Student: The target is the flagellar biosynthesis regulator FlhF from Hyphomicrobiales.

Target sequence: MYHSSYIAAAEDDFAQARANEWRALDEAVTLLEAARPTGSASNETIAAVSFLRRLWTLLIQDLGSEDNALPQALRASLISIGLFALKQGELLRLGQSDDFDTVIDVNKMIRDSLA

Starting binder: MSEAEEIREMVRRMARFIKRNINLDDETEEEIEEFLEGLEEAEGDDEKLREIVEAFSKYLPFFVALWVEQKRERRR

In silico complex, binder last:
């Protein structure tokens, strides 16, 4: 068994995971940007926030796993940021906020860190 | 790219975002510059990289909150 081949395959898996996360965050941004002109509590906003919630549920589960290779404080901070984004998105869904840009920009910041 | 290099690139991009987008006092901006320099100096030293990232990462939620506050104030 070749050590370099084995290491390269693991590194490809790690890079692929980052690319998948980038694309999912990009989709969330796209949906939220499309929903923004329709206003809070619209059907478009409800759908965008539903996607955002599914995305961050999976991301937070992965960040909370002991198998996650990221340093502990980074994982904890990303979870906190994700929970913040989810709370802001819920306010948009309920019509209790019109601040789409906060949710969009936080997801863009995370997406861009993965580029 | 190694896992350590991916982590380094990720947090470098975060720190650069913070510097570009948040009005920071001189002391905090200098601390972020020291963090960025430390990331480069830790090349090849995974333990040192993790220590630096751990220390910086504790402040990420604070920086995001500050950024959001400043953006909301600019819209007034």
């Amino acid at each position: 068994m070749y050590h370099s081949s084995y290491i390269a395959a693991a590194e490809d898996d790690f890079a692929q995971a980052r690319a998948n996360e980038w694309r999912a965050l990009d989709e969330a941004v796209t949906l939220l940007e499309a929903a923004r002109p329709t206003g809070s509590a619209s059907n478009e906003t409800i759908a965008a926030v539903s996607f955002l919630r599914r995305l961050w549920t999976l991301l937070i589960q992965d960040l909370g796993s002991e198998d996650n290779a990221l340093p502990q404080a980074l994982r904890a901070s990303l979870i906190s940021i994700g929970l913040f984004a989810l709370k802001q998105g819920e306010l948009l869904r309920l019509g209790q906020s019109d601040d789409f840009d906060t949710v969009i920009d936080v997801n863009k910041m995370i997406r861009d860190s993965l580029a | 790219m190694s896992e350590a290099e991916e982590i380094r690139e990720m947090v470098r991009r975060m720190a650069r975002f913070i510097k570009r987008n948040i009005n920071l006092d001189d002391e905090t901006e200098e601390e972020i510059e020291e963090f960025l320099e430390g990331l480069e100096e830790a090349e090849g030293d995974d333990e040192k990289l993790r220590e630096i990232v751990e220390a910086f990462s504790k402040y990420l939620p604070f920086f995001v909150a500050l950024w959001v506050e400043q953006k909301r104030e600019r819209r007034r």

All structures and binding effects discussed here are computed, not measured. What happens on changing the binder's arginine 13 to asparagine and valine 68 to alanine?

Tutor: Predicted affinity falls sharply. In the parent, the best design so far, Arg13 rests against target Ser113 and Ala115, and Val68 against target Phe84 and Thr102. Shorter side chains may give up both patches, but the variant cannot be placed reliably, and neither substitution can be singled out.

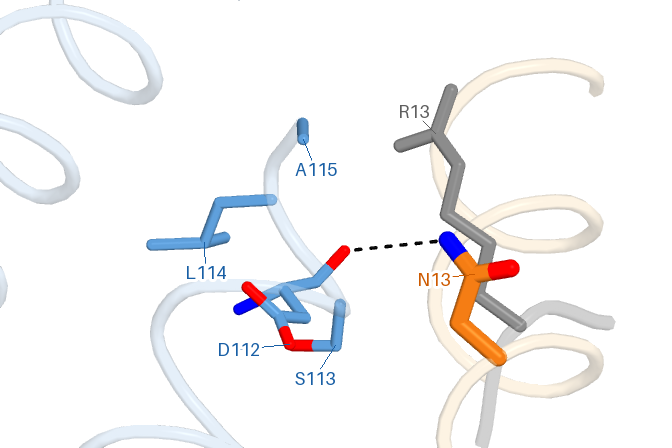
Arginine 13 to asparagine, with the old side chain gray, the new one orange, and target Asp112, Ser113, Leu114 and Ala115 blue. The close-ups each come from a single predicted structure, whose polar contacts are dashed; the description keeps to bonds found in a majority of the models.

Student: What about methionine 1 to aspartate with glutamate 54 to histidine?

Tutor: This is a much poorer predicted binder, with no dependable placement. Met1 has no lasting target contact, whereas Glu54 lies along target Pro71, Gln72 and Ala73 and hydrogen-bonds to the backbone of the latter two. That makes position 54 the likelier cause, though unproven.

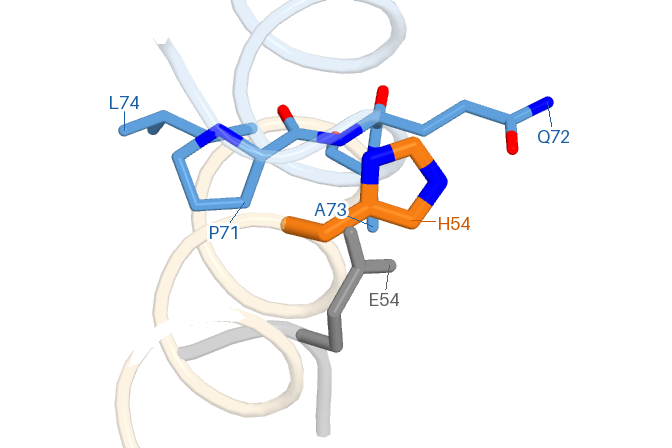
Glutamate 54 to histidine, overlaid on the parent's pose near target Pro71, Gln72 and Ala73.

Student: And phenylalanine 17 to tryptophan?

Tutor: Predicted affinity increases, and this variant becomes the parent. Both rings, on the binder's first helix, meet target Met109. The larger indole may cover that hydrophobic side chain more fully, although it gains no new partner.

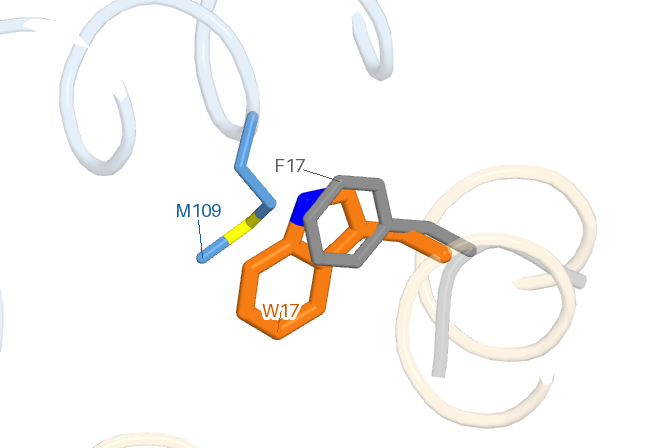
Phenylalanine 17 to tryptophan beside target Met109.

Student: How does arginine 13 to asparagine fare alone?

Tutor: It is predicted to be damaging. In this parent, Arg13 touches target Ser113 and Ala115 and hydrogen-bonds to the Ala115 backbone. Asn13 keeps Ser113 but bonds to the target's Asp112 backbone instead. Arginine's longer reach and positive charge may suit this end of the target better.

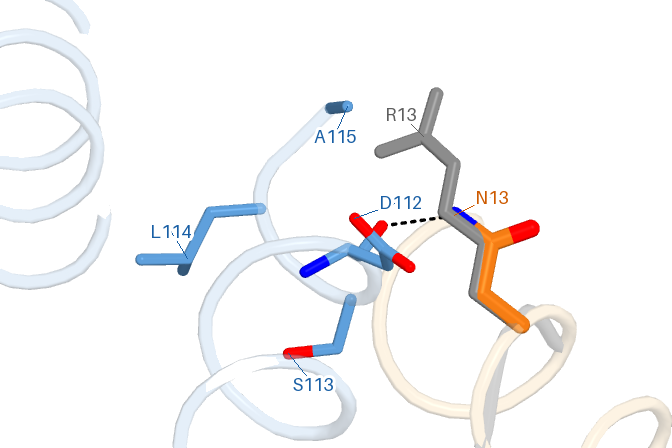
Arginine 13 to asparagine near target Asp112, Ser113 and Ala115.

Student: What follows from proline 61 to methionine with lysine 71 to asparagine?

Tutor: Predicted affinity decreases greatly. On the binder's third helix, position 61 trades target Ser77 for Ile81. Lys71 contacts target Thr102 and forms a salt bridge with Asp105, which neutral Asn71 only grazes. Binder Leu60 gains target Ile81, but binder Val11 and Met14 lose Leu74, and binder Val53 loses Pro71. Either substitution could contribute.

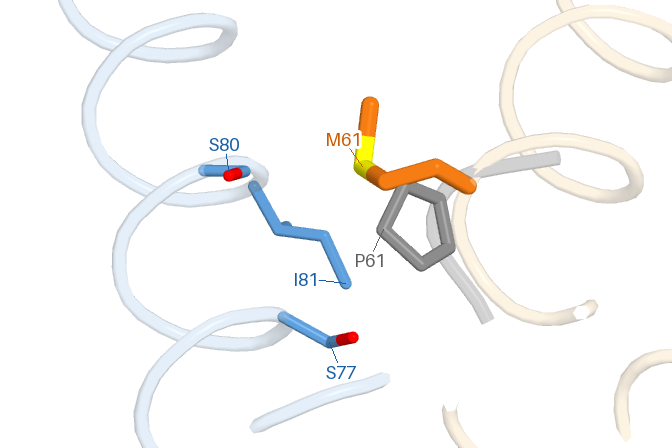
Proline 61 to methionine near target Ser77, Ser80 and Ile81.

Student: And arginine 13 to asparagine with proline 61 to methionine?

Tutor: The pair is predicted to be very damaging. Asn13 again exchanges the backbone bond to target Ala115 for one to Asp112. Met61 meets target Ser80 and Ile81 instead of Ser77, and binder Glu54 loses target Gln72. Disturbances on the two helices may add up.

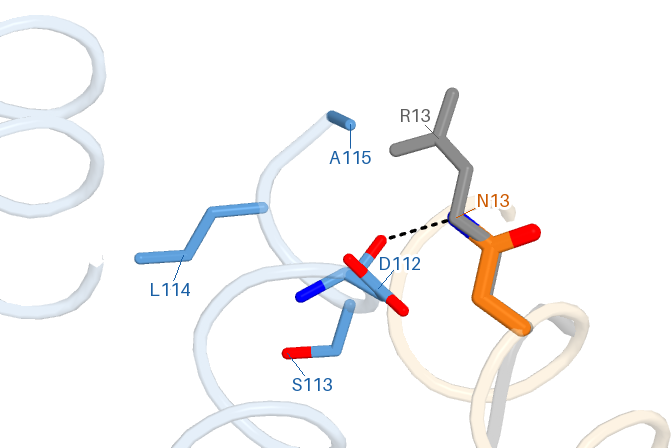
Arginine 13 to asparagine beside target Asp112 through Ala115.

Student: What does proline 61 to methionine do by itself?

Tutor: Predicted affinity falls. Methionine reaches target Ser80, Ile81 and Phe84, but proline's contact with Ser77 disappears, as does binder Glu54's with target Gln72. Compact proline may let the helix seat better, so touching more residues need not help.

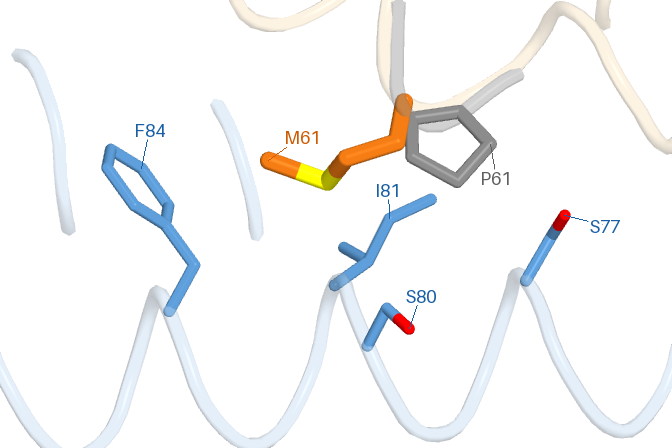
Proline 61 to methionine with target Ser77, Ser80, Ile81 and Phe84.

Student: How about arginine 13 to asparagine with alanine 65 to leucine?

Tutor: That gives a poorer predicted binder. Leu65 reaches target Phe84, where Ala65 has no regular partner, while Asn13 retains target Ser113 and loses Ala115. The new hydrophobic contact apparently does not offset the cost of Asn13.

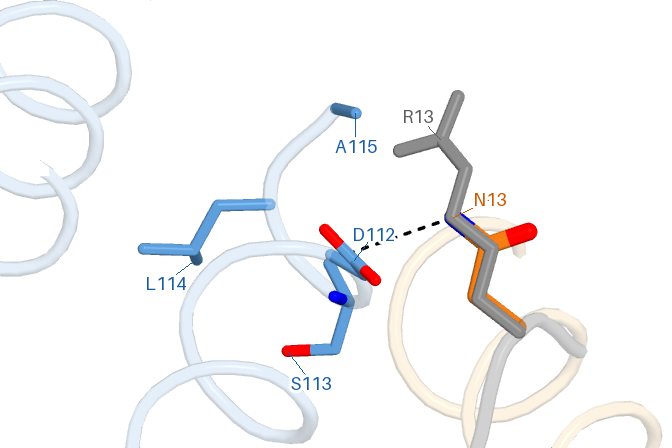
Arginine 13 to asparagine alongside target Asp112, Ser113 and Ala115.

Student: And arginine 50 to leucine with leucine 60 to arginine?

Tutor: Predicted affinity falls steeply. In the parent, Arg50 leans on target Pro71 and Leu60 on target Ser77. Crowding a long, charged side chain into the interface at position 60 could be costly, but the variant's binding arrangement is uncertain and the two effects cannot be separated.

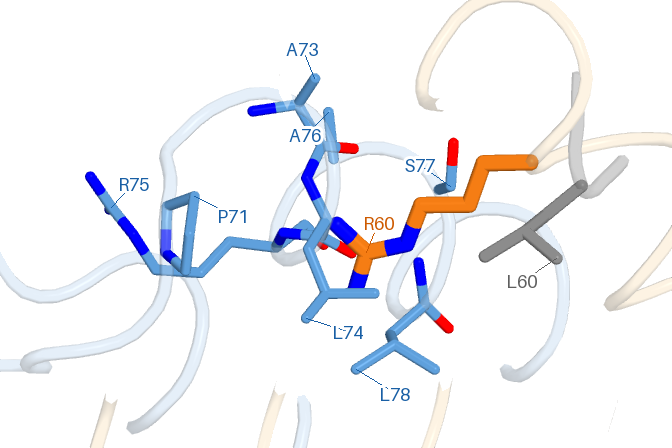
Leucine 60 to arginine, overlaid on the parent's pose near target Ala73, Leu74 and Ser77.

Student: What about arginine 13 to glutamine with lysine 71 to threonine?

Tutor: Together they are predicted to be severely damaging. Gln13 keeps only target Ser113, and Thr71 holds neither target Thr102 nor Asp105. Binder Arg75 gains target Asp101, while binder Glu54 loses target Gln72. Losing both the Ala115 hydrogen bond and the Asp105 salt bridge is a plausible explanation.

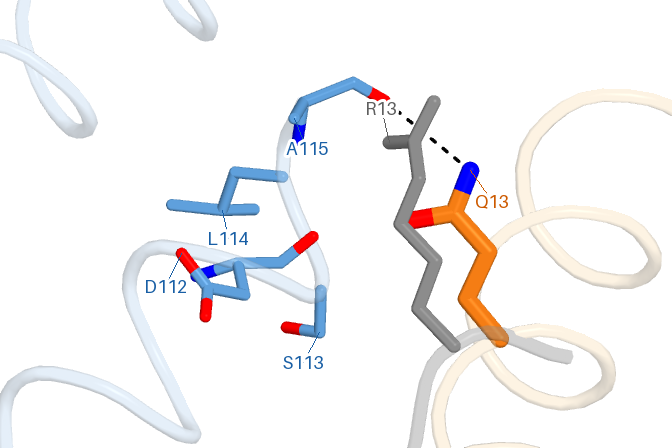
Arginine 13 to glutamine near target Asp112, Ser113 and Ala115.

Student: And lysine 71 to asparagine alone?

Tutor: It makes a far poorer predicted binder. Asn71 merely brushes target Asp105 and lacks lysine's contact with Thr102; binder Val11 also loses target Leu74. This substitution suffices for a large loss, suggesting that the acidic partner needs lysine's length and charge.

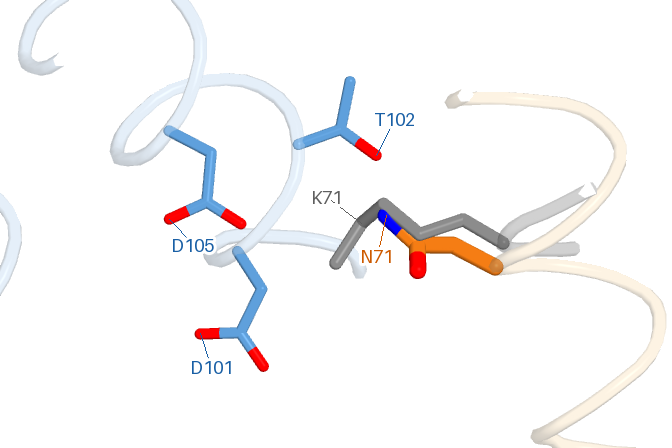
Lysine 71 to asparagine facing target Asp101, Thr102 and Asp105.

Student: What comes of arginine 50 to phenylalanine with glutamate 54 to histidine?

Tutor: Predicted affinity decreases sharply. Phe50 preserves the contact with target Pro71, but His54 touches only target Ala73 and lacks glutamate's backbone hydrogen bonds. A carboxylate is well suited to accepting bonds from backbone amides, which fits both His54 variants, although neither isolates that substitution.

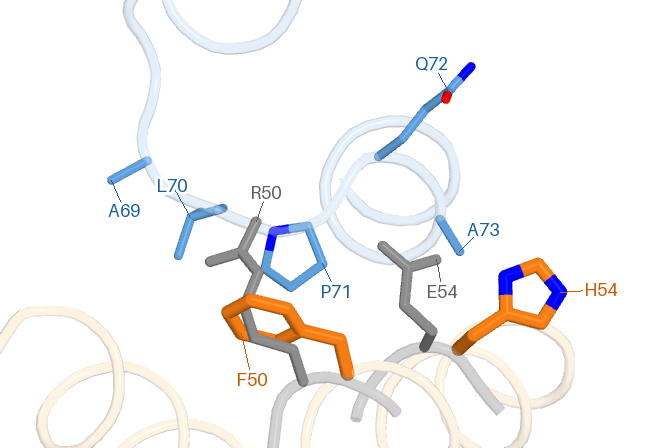
Arginine 50 to phenylalanine and glutamate 54 to histidine near target Pro71, Gln72 and Ala73.

Student: How does glutamate 3 to alanine fare?

Tutor: It is predicted to be highly damaging. Glu3, early in the first helix, lies against target Phe14 and Ala69. Alanine maintains neither contact, and binder Glu54 loses target Gln72. The longer side chain may steady this edge of the interface.

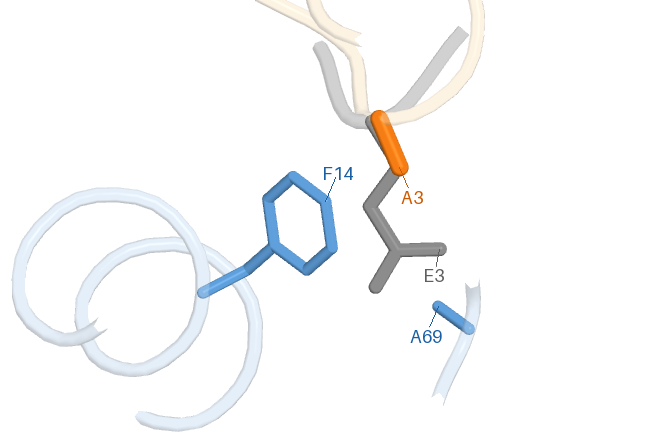
Glutamate 3 to alanine beside target Phe14 and Ala69.

Student: And isoleucine 7 to methionine with methionine 10 to aspartate?

Tutor: Predicted affinity falls greatly, and no reliable complex emerges. The parent's Ile7 covers target Leu70 and Pro71, while its Met10 spans Leu70 and Ser113. Aspartate would bring charge against hydrophobic Leu70, a likely penalty, though replacing branched isoleucine may also matter.

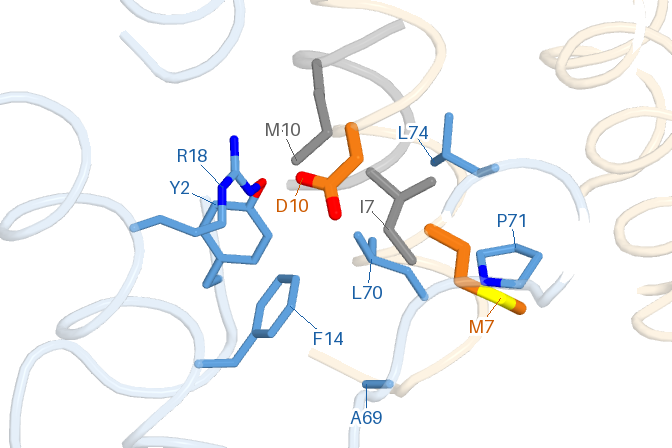
Isoleucine 7 to methionine and methionine 10 to aspartate near target Leu70, Pro71 and Leu74.

Student: What about valine 53 to histidine?

Tutor: This variant is a much poorer predicted binder. Val53 sits against target Pro71. A larger, more polar ring probably fits that nonpolar spot badly, but the variant's placement is too uncertain to show how.

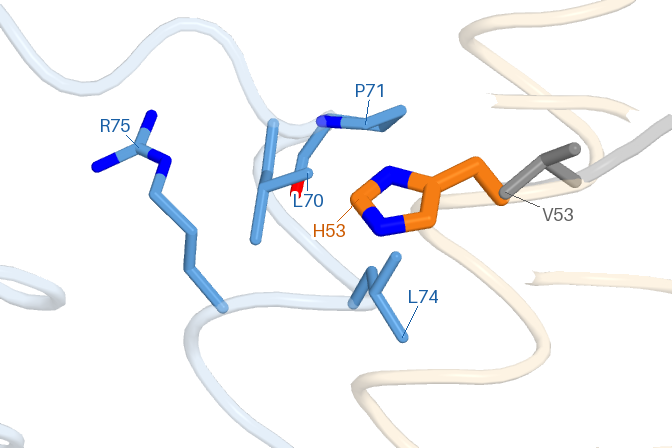
Valine 53 to histidine, overlaid on the parent's pose near target Leu70, Pro71 and Leu74.

Student: And methionine 10 to histidine with tryptophan 17 to phenylalanine?

Tutor: Predicted affinity decreases steeply, leaving no trustworthy binding geometry. Phe17 reverses the earlier favorable substitution beside target Met109, and His10 replaces a flexible, hydrophobic contact with target Leu70 and Ser113. Both may contribute.

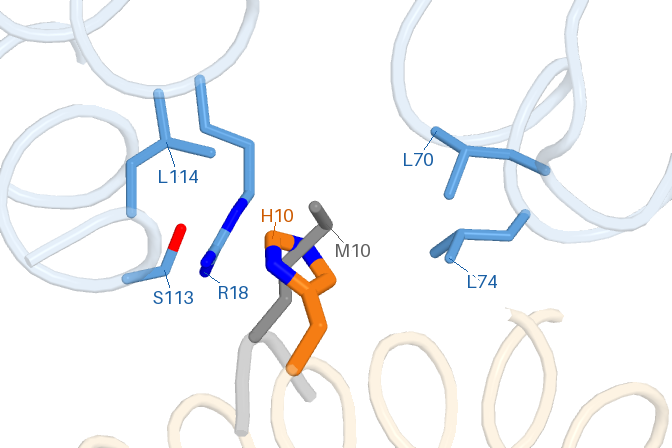
Methionine 10 to histidine near target Leu70, Leu74 and Ser113.

Student: What about glutamate 29 to leucine with tryptophan 67 to leucine?

Tutor: Predicted affinity rises, and both substitutions are kept. Position 29, on the second helix, has no persistent target contact before or after. Trp67 touches target Thr102, Asp105 and Val106, whereas Leu67 retains only Asp105. Meanwhile, binder Trp17 gains target Asp105 and Lys108, and binder Arg13 gains Asp112 but loses its Ala115 hydrogen bond. Binder Val11 and Met14 lose target Leu74. The smaller Leu67 may let Trp17 settle closer, but Leu29 could also affect the binder's fold, so neither earns sole credit.

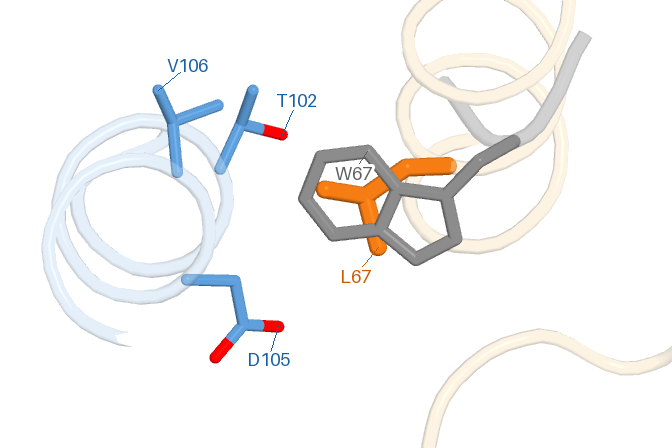
Tryptophan 67 to leucine beside target Thr102, Asp105 and Val106.

Student: Which design is best overall?

Tutor: The best predicted binder carries phenylalanine 17 to tryptophan, glutamate 29 to leucine and tryptophan 67 to leucine, and its interface is modelled with confidence.

Its sequence: MSEAEEIREMVRRMARWIKRNINLDDETLEEIEEFLEGLEEAEGDDEKLREIVEAFSKYLPFFVALLVEQKRERRR

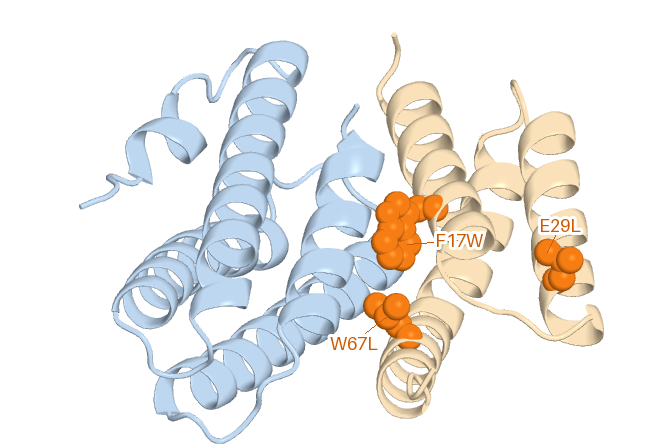
The final complex, with the target pale blue, the binder pale orange and the side chains that differ from the start as orange spheres.

Student: What does this target want from a binder?

Tutor: The predictions favor an interface carried by the binder's first and third helices. Nonpolar Ile7, Met10 and Val53 cover the target's Leu70, Pro71 and Leu74, while binder Leu60, Val64 and Val68 line target Ser77, Ile81 and Phe84. Of these, only Val53 is varied alone. A large aromatic residue at position 17 suits target Met109, and leucine works at 67, at least alongside Leu29.

Around that core, they favor long, charged binder side chains: Glu3 by target Ala69, Arg13 by target Ser113 and Ala115, and Lys71 paired with target Asp105. Glu54 also seems worth keeping, although its backbone bonds are absent from the final model. They disfavor shortening positions 3, 13 or 71, replacing Pro61 with methionine, and putting histidine at 53. Paired substitutions also caution against polar or charged residues at 10 and 60.